# Mutating a minibinder against a response regulator receiver domain

The target was a response regulator receiver domain-containing protein from Bacteroidota, possibly a single domain of it.

Target sequence: MAEKITCLLIDDDLDDQEIFKLALQDVNDKVSFLTANDGAAGLQLLSTPENPMPHYIFLDLNMPRMGGKDCLAAIRNIPHLSDIPVIIYSTSSDPRDITETRSLGASDYIVKQFDINSLKDILAQYF

Starting binder: VTLEELLARIEAQPGRLDAVDRYIDFFRSYLEENGELAPGAEDYANNAANDEFRERGITPEELFELSDEDYEELAGVFKDEYRKRLAAVKAAQ

Co-folded model of the target and the binder:
Amino acid sequence: MAEKITCLLIDDDLDDQEIFKLALQDVNDKVSFLTANDGAAGLQLLSTPENPMPHYIFLDLNMPRMGGKDCLAAIRNIPHLSDIPVIIYSTSSDPRDITETRSLGASDYIVKQFDINSLKDILAQYF
Amino acid sequence: VTLEELLARIEAQPGRLDAVDRYIDFFRSYLEENGELAPGAEDYANNAANDEFRERGITPEELFELSDEDYEELAGVFKDEYRKRLAAVKAAQ
Repeated sequence: MAEKITCLLIDDDLDDQEIFKLALQDVNDKVSFLTANDGAAGLQLLSTPENPMPHYIFLDLNMPRMGGKDCLAAIRNIPHLSDIPVIIYSTSSDPRDITETRSLGASDYIVKQFDINSLKDILAQYF
Repeated sequence: VTLEELLARIEAQPGRLDAVDRYIDFFRSYLEENGELAPGAEDYANNAANDEFRERGITPEELFELSDEDYEELAGVFKDEYRKRLAAVKAAQ
């Protein structure tokens, strides 16, 4: 009946996934959390009808084969996915990456923090 | 596609590493301005390689056709150069 908020993280770094999971659970333990280890896996997950459609996608840039820029572009070209907020979640602070991902349709850009409390503060804005 | 075919496409544009240069220039400037390397610089090799592939029209679909070993060999063309140039930036301090 009531729709659960669903967050998808697309990131190939399992340690970063775990840190994100722990921070998210502390901010709001009612959010449904999905992960994908690369851009292609993320797109396949989003195309699977049994999976809940995420309310937010957090997307790493630095992934092999299909990086976050290519994945973001693909998401934005699929009509039923194109309105989902995609927040870049990357170690890159290069302004050209920030500008380019916004041009590609990113909703926001978060530079990865090594301090879990900083990540919790950021996630509290969404959840 | 094959590893050989993709290597040939990279060789067709010799001497151009614009995306690697862009990231290395950013890290050099950041280091000069701040006295320390920007966070995550050592993790950018995939970003640099992906941008170099995109500039050459090599698609993620083509890259997924490669075995993991062949992908790492192809991507190493860009990632190894990125890492070498980053090390040179760090050593110049």

All structures and effects on binding described here came from computational prediction, not from laboratory measurement.

## Candidate 1: Asn47 to His, Arg54 to Glu, Phe64 to His

These mutations were predicted to weaken binding greatly relative to the starting design, the first template. No reliable pose emerged. In the template, Asn47 on helix 3 had hydrogen-bonded to the backbone of target Asn62, Arg54 had paired with target Asp70, and Phe64 on helix 4 had covered target Ala40, Arg65 and Met66. Glutamate might have repelled that aspartate, but the three effects could not be separated.

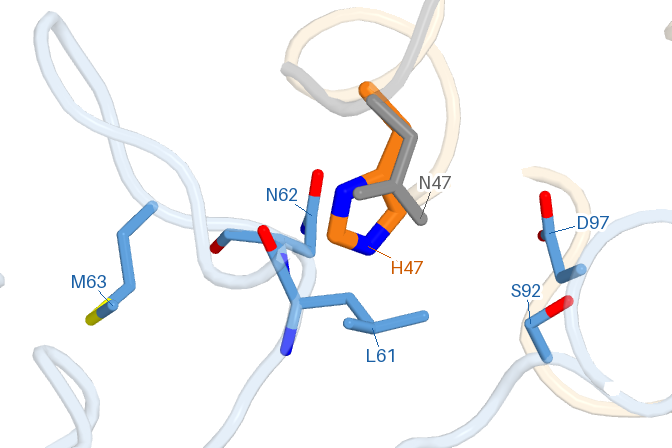
Asn47 to His, overlaid on the template's pose, with the old side chain gray, the new one orange, and target residues including Leu61 and Asn62 blue. Throughout, dashed lines are the polar contacts of just the one model drawn; the description keeps to bonds found in a majority of the models.

## Candidate 2: Arg22 to Tyr, Arg54 to Tyr, Phe64 to His

A large predicted loss followed, and the binder could not be placed with confidence. The tyrosines removed two salt bridges, from Arg22 on helix 2 to target Asp97 and from Arg54 to target Asp70. Histidine also put a more polar ring where phenylalanine had met target Met66.

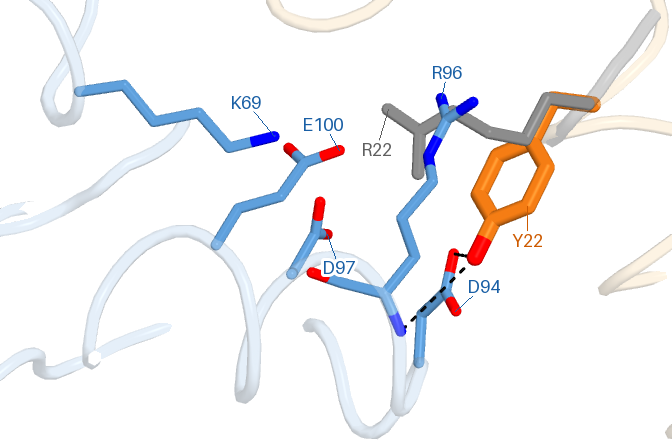
Arg22 to Tyr, with target Lys69, Arg96 and Asp97.

## Candidate 3: Arg22 to Gln, Asn46 to Gln, Arg56 to His

This candidate was predicted to bind far more tightly and became the template. Gln22 gave up the salt bridge to target Asp97 but still leaned on target Arg96, without holding a positive charge near that residue and target Lys69. Relief of repulsion may have helped.

On helix 3, Gln46 stayed against target Asn62, Met63 and Pro64 but lost a backbone hydrogen bond, while position 56 had no persistent contact before or after. Binder Asn50 gained a hydrogen bond to the backbone of target Leu61.

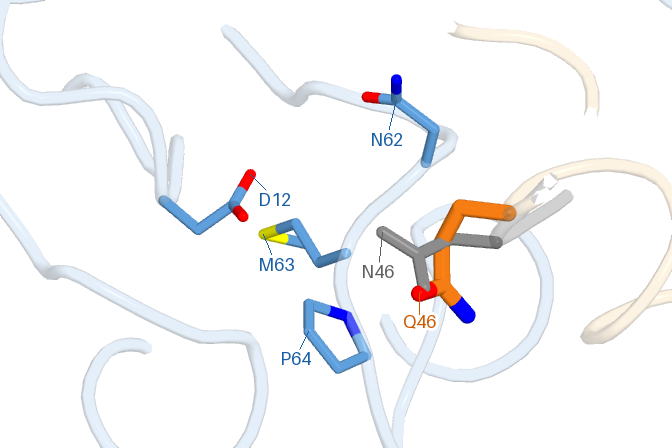
Asn46 to Gln, with target Asn62, Met63 and Pro64.

## Candidate 4: Gln22 to Tyr, Tyr23 to Ala, Leu63 to Arg

Predicted binding was reduced. Tyr22 kept the contact with target Arg96, and Arg63 on helix 4 added a salt bridge to target Asp70. However, Tyr23 on helix 2 had lain against target Asp94 and Asp97, hydrogen-bonding to the latter, and alanine hardly reached the surface. That loss plausibly outweighed the new bonds.

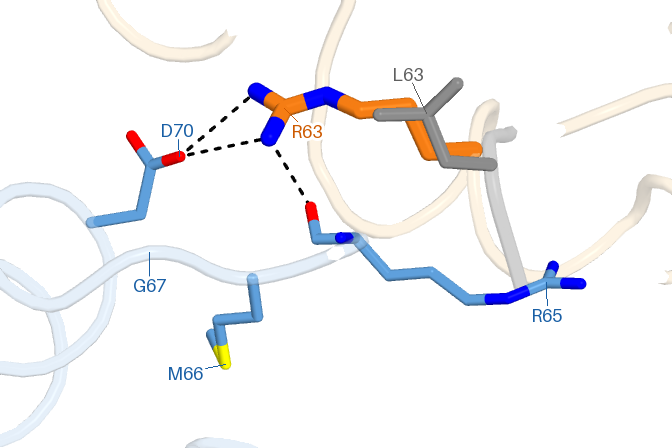
Leu63 to Arg, with target Arg65, Met66 and Asp70.

## Candidate 5: Glu52 to Ser, Glu55 to Asp, Val77 to Ile

Together these were expected to enhance affinity, and all three entered the template. Positions 52 and 55 on helix 3 and position 77 on helix 5 made no lasting contact with the target in either form. The one addition was binder Asp43 settling against target Thr91, so the contacts offered little explanation.

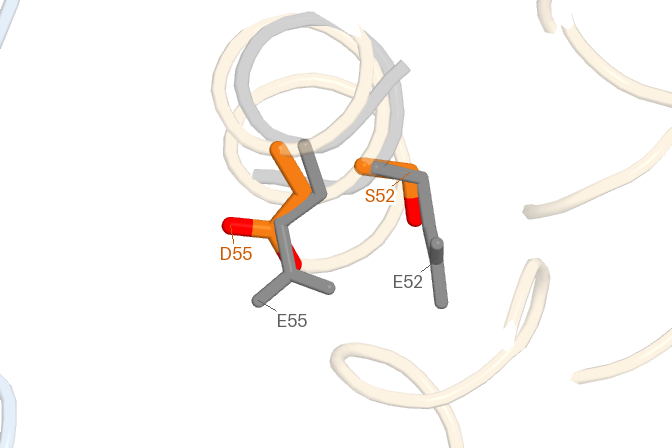
Glu52 to Ser and Glu55 to Asp, with no target residue near enough to draw.

## Candidate 6: Asp43 to Tyr, Gln46 to Ile

This helix 3 pair was predicted to bind much more weakly. Asp43 had touched target Thr91 and hydrogen-bonded through its backbone to target Asn62, whereas tyrosine only grazed them. Ile46 retained target Asn62 but let go of Met63 and Pro64, suggesting that a branched side chain followed this loop less well.

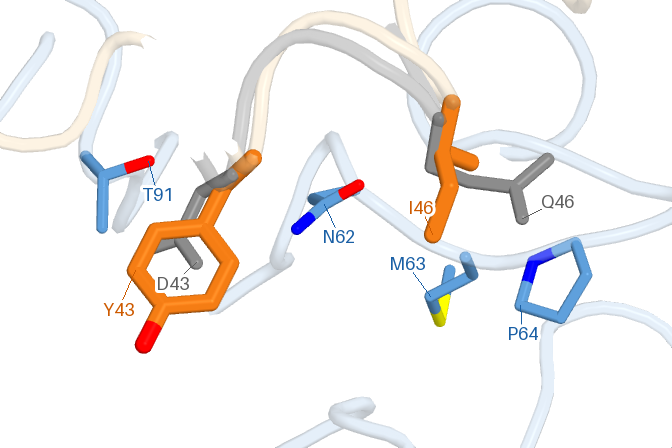
Gln46 to Ile and Asp43 to Tyr, with target Asn62, Met63, Pro64 and Thr91.

## Candidate 7: Tyr23 to Asp, Pro60 to Tyr, Leu66 to Asp

The combination was expected to reduce affinity sharply. Asp23 formed a salt bridge with target Arg96, but sat near the like charge of target Asp94 and lost the tyrosine's hydrogen bond. On helix 4, Tyr60 kept only Met66 of proline's two target partners, Met66 and Asp70. In the following loop, Asp66 lost the backbone hydrogen bond to target Arg65.

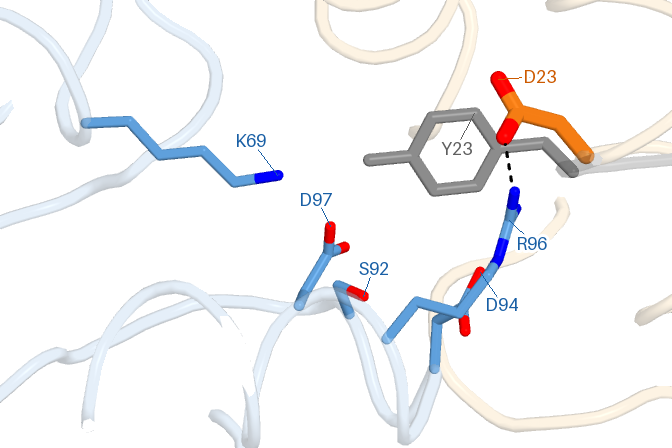
Tyr23 to Asp, with target Asp94, Arg96 and Asp97.

## Candidate 8: Asp43 to Val, Phe64 to Asp, Tyr71 to Phe

Predicted binding fell steeply, leaving no trustworthy pose. Judging from the template, Phe71 on helix 5 lacked the hydroxyl that had bonded to the backbone of target Arg65, and Asp64 brought a charge to a largely nonpolar contact. Valine also replaced the side chain that had met target Thr91.

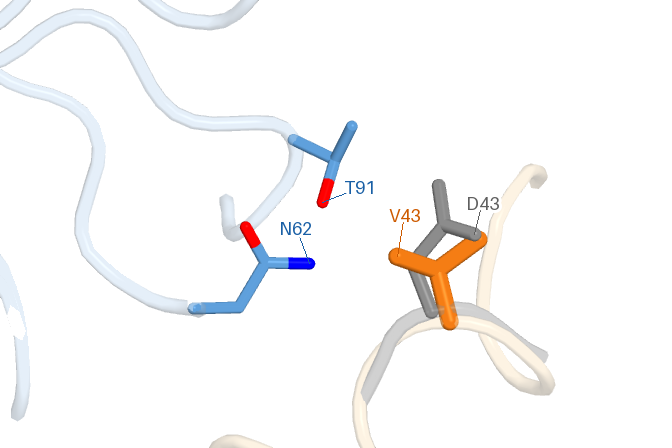
Asp43 to Val, overlaid on the template's pose, with target Asn62 and Thr91.

## Candidate 9: Asn50 to His, Phe64 to Met

The pair produced a large predicted loss, with no dependable model of the complex. Asn50 on helix 3 had hydrogen-bonded to the backbone of target Leu61 and Met63, an arrangement a bulkier ring might not reproduce. Methionine kept position 64 hydrophobic but removed its ring. This candidate alone could not show which mattered.

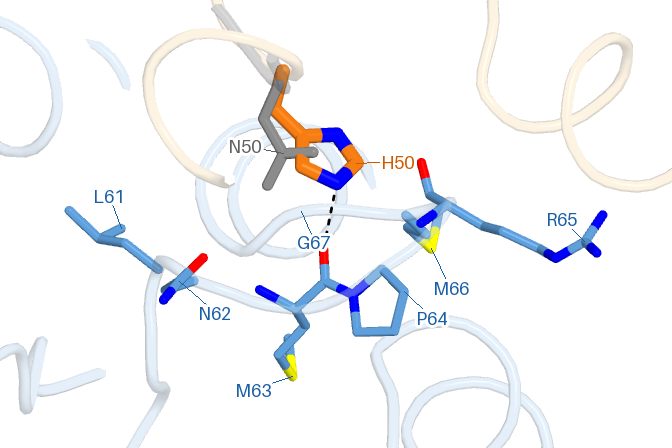
Asn50 to His, with the target loop from Leu61 to Gly67.

## Candidate 10: Asp43 to His, Asp55 to Glu, Arg85 to Gln

These mutations were predicted to weaken binding. His43 preserved the backbone hydrogen bond to target Asn62 but no longer rested on target Thr91. Position 55 and position 85, on helix 5, remained without stable target contacts, making the lost packing a possible but unproven cause.

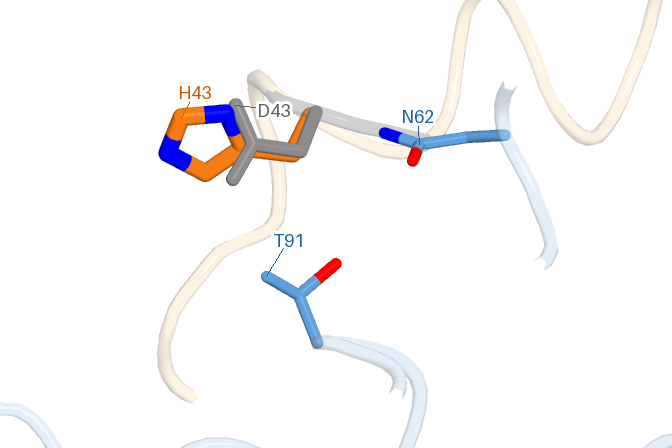
Asp43 to His, with target Asn62 and Thr91.

## Candidate 11: Phe26 to Asp, Phe64 to Leu, Tyr71 to Gln

Replacing these three aromatics was expected to reduce affinity severely, and the binder found no convincing pose. Phe26 on helix 2 had covered target Ser93, Asp94 and Pro95, where an aspartate would face a like charge. Phe64 and Tyr71 had both pressed on target Arg65, so two separate patches were probably disturbed at once.

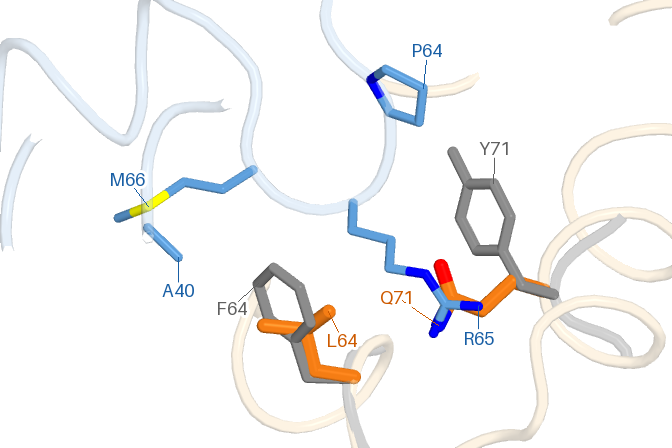
Phe64 to Leu and Tyr71 to Gln, overlaid on the template's pose, with target Ala40, Pro64, Arg65 and Met66.

## Candidate 12: Pro60 to Trp, Tyr71 to Ala

Predicted binding was greatly reduced. Trp60 still met target Met66 and Asp70, although binder Phe64 and Arg54, respectively, stopped packing against them, perhaps displaced by its bulk. Ala71 scarcely reached target Arg65, giving up both the hydrogen bond to its backbone and the contact with target Pro64.

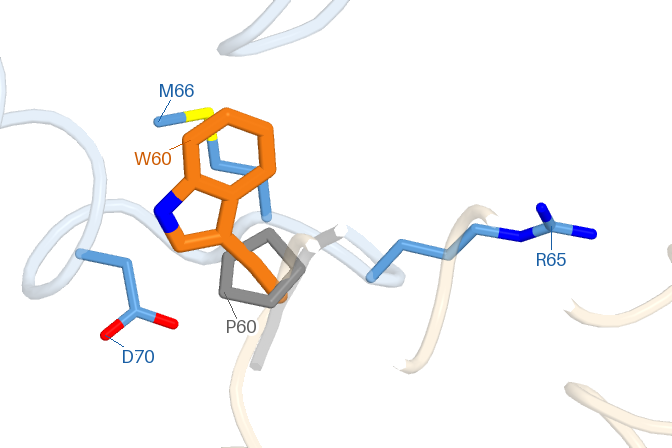
Pro60 to Trp, with target Arg65, Met66 and Asp70.

## Candidate 13: Tyr23 to Met, Phe26 to Arg, Phe64 to Glu

This candidate was predicted to bind far more weakly. Met23 held no persistent contact, and Glu64 retained only target Arg65. Arg26 traded the ring's broad packing for a salt bridge to target Asp94, while lying against the positive target Arg96. As in candidate 7, a charge in this mixed patch met both a partner and a repelling neighbour.

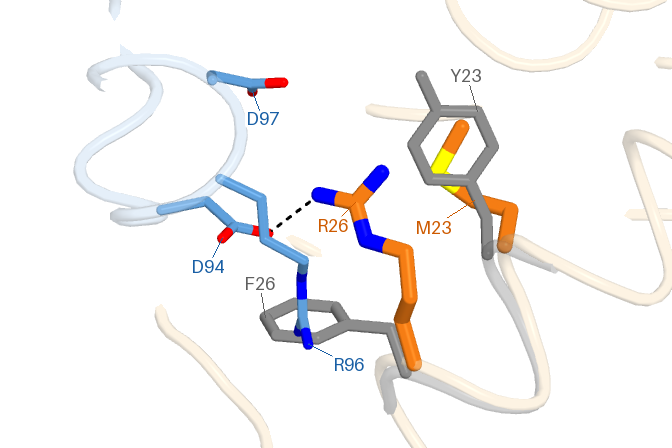
Phe26 to Arg and Tyr23 to Met, with the template overlaid on the new pose beside target Asp94, Arg96 and Asp97.

## Candidate 14: Tyr44 to Glu, Asn50 to His

These two helix 3 mutations brought a large predicted loss. Tyr44 had rested on target Ser92 and bonded to the backbone of target Ser93. Glutamate bonded to Ser92 instead, but approached the negative target Asp97. His50 touched more of the target loop than asparagine had, yet lost the bond to target Leu61, so extra contact apparently did not compensate.

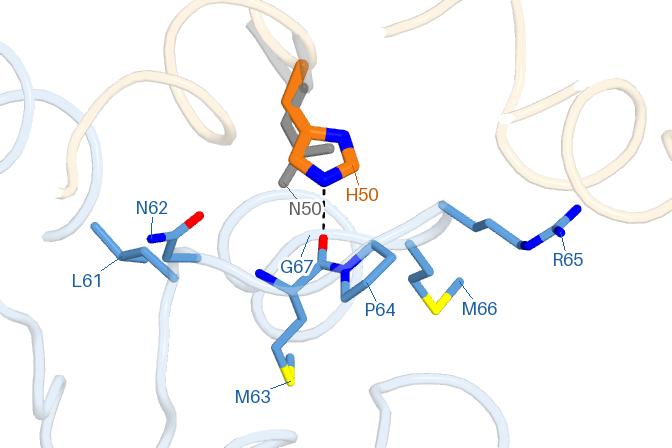
Asn50 to His, with target Leu61, Met63, Pro64, Arg65 and Gly67.

## Candidate 15: Phe26 to Tyr, Leu63 to Asp, Phe64 to Asp

The set was predicted to weaken binding drastically, and its placement was uncertain. Leu63 and Phe64 had both lain along target Arg65. Aspartates could complement that charge in principle, but probably could not replace the nonpolar packing. The effect of the added hydroxyl at binder position 26 remained unresolved.

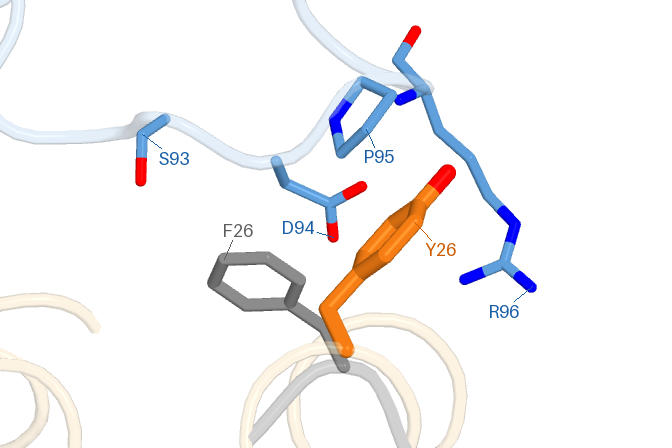
Phe26 to Tyr, overlaid on the template's pose, with target Ser93, Asp94, Pro95 and Arg96.

## Candidate 16: Asn50 to Tyr, Asp51 to Trp, Arg54 to Tyr

Expected affinity dropped sharply, and no pose was credible. In the template, Asp51 had formed a salt bridge with target Lys69, and Arg54 with target Asp70 and Glu100. Three large aromatics removed those charges along with the Asn50 amide, and may also have crowded this polar face of helix 3.

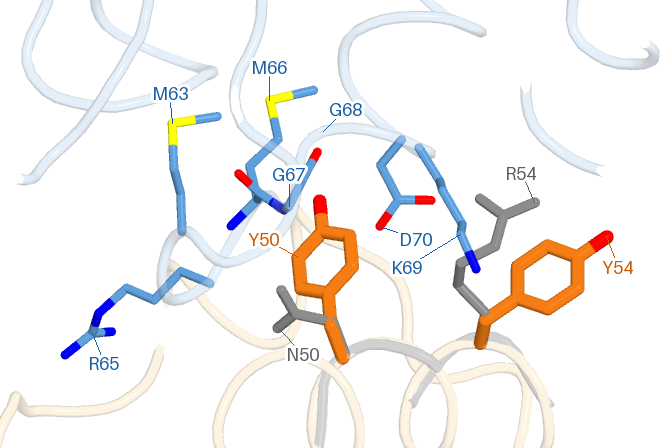
Arg54 to Tyr and Asn50 to Tyr, overlaid on the template's pose, with target Met63, Lys69 and Asp70.

## Candidate 17: Tyr44 to Glu, Gln46 to Asp

With these two acids, predicted binding was much reduced. Glu44 hydrogen-bonded to target Thr91 and Ser92 but again sat near target Asp97. Asp46 preserved the loop packing but approached target Asp12, and binder Asn50 lost its bond to target Leu61. Repulsion likely cost more than the new hydrogen bonds returned.

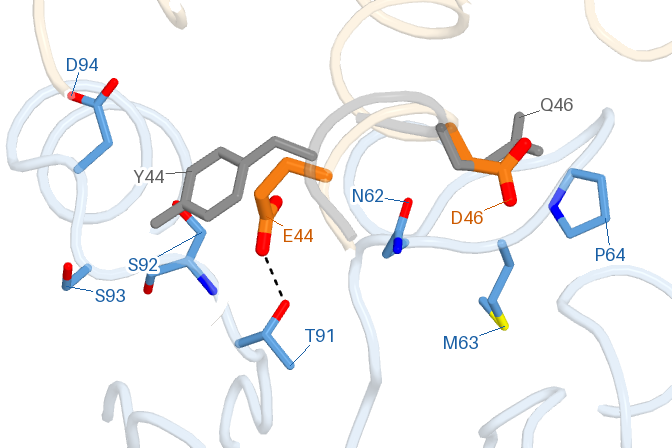
Gln46 to Asp and Tyr44 to Glu, with target Asn62 to Pro64 and Thr91 to Asp94.

## Candidate 18: Phe26 to Glu, Leu63 to Gln

The result was a predicted loss. Gln63 reproduced leucine's packing and backbone hydrogen bond with target Arg65. Glu26 lost target Ser93 and placed its charge beside target Asp94, making it the likelier cause, though it was not tested alone.

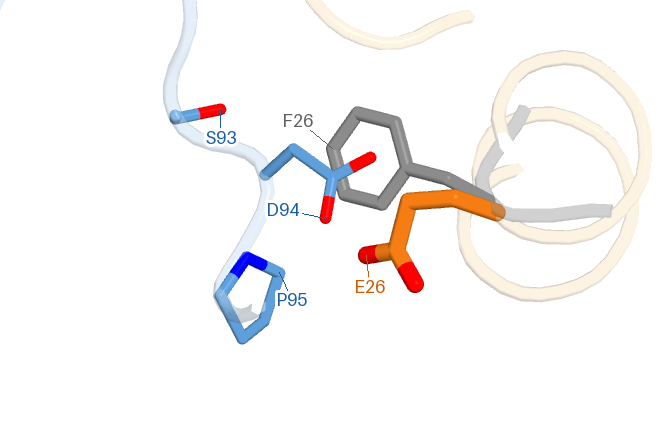
Phe26 to Glu, with target Ser93, Asp94 and Pro95.

## Candidate 19: Phe27 to Gln, Phe64 to Met

This pair was predicted to strengthen binding and was carried forward. Position 27 on helix 2 had no sustained target contact as either residue. Met64 stayed on target Arg65 but gave up Ala40 and Met66, so the contacts did not explain the predicted gain. Methionine was at least tolerated here, which cast suspicion on His50 in candidate 9.

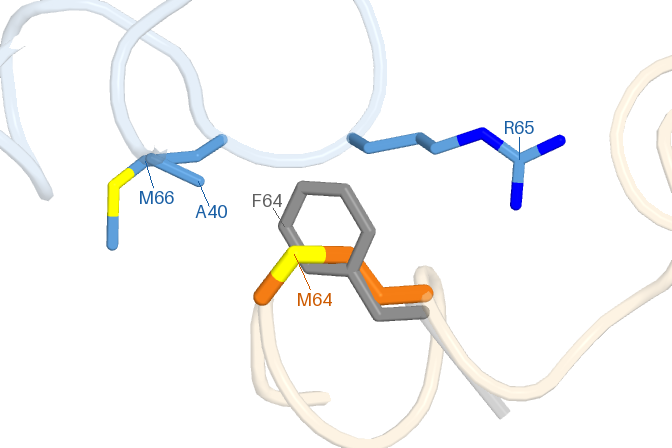
Phe64 to Met, with target Ala40, Arg65 and Met66.

## The final design

Candidate 19 was the best overall, predicted to bind far more tightly than the start. It carried Arg22 to Gln, Phe27 to Gln, Asn46 to Gln, Glu52 to Ser, Glu55 to Asp, Arg56 to His, Phe64 to Met and Val77 to Ile.

Final binder: VTLEELLARIEAQPGRLDAVDQYIDFQRSYLEENGELAPGAEDYAQNAANDSFRDHGITPEELMELSDEDYEELAGIFKDEYRKRLAAVKAAQ

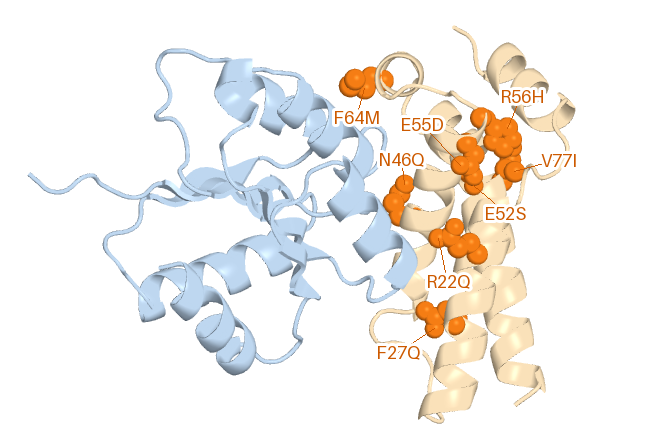
The final complex, with the target pale blue, the binder pale orange and side chains that differ from the start as orange spheres.

## What this target wants from a binder

Because mutations came in groups, the preferences at single positions were inferred. Along the target loop from Leu61 to Pro64, the predictions favored modest polar side chains on the binder: Asp43, Gln46 and especially Asn50, whose amide bonded to the target backbone. Around target Arg65 they favored uncharged packing from binder Leu63 and Met64, with the ring and hydroxyl of Tyr71. Binder Leu66 added a backbone hydrogen bond there, the unvaried Asp68 a salt bridge, and compact Pro60 a contact with target Met66.

Against target Ser92 to Asp97, the predictions favored the binder aromatics Tyr23, Phe26 and Tyr44, with neutral Gln22 beside target Arg96. Binder Asp51 and Arg54 supplied charges to match target Lys69, Asp70 and Glu100.

The predictions disfavored candidates with acids at binder positions 23, 26, 44, 46, 63 or 64, bulky rings at 43, 50, 54 or 60, or any tested replacement of Tyr71. New salt bridges did not rescue designs that had given up aromatic packing on helix 2.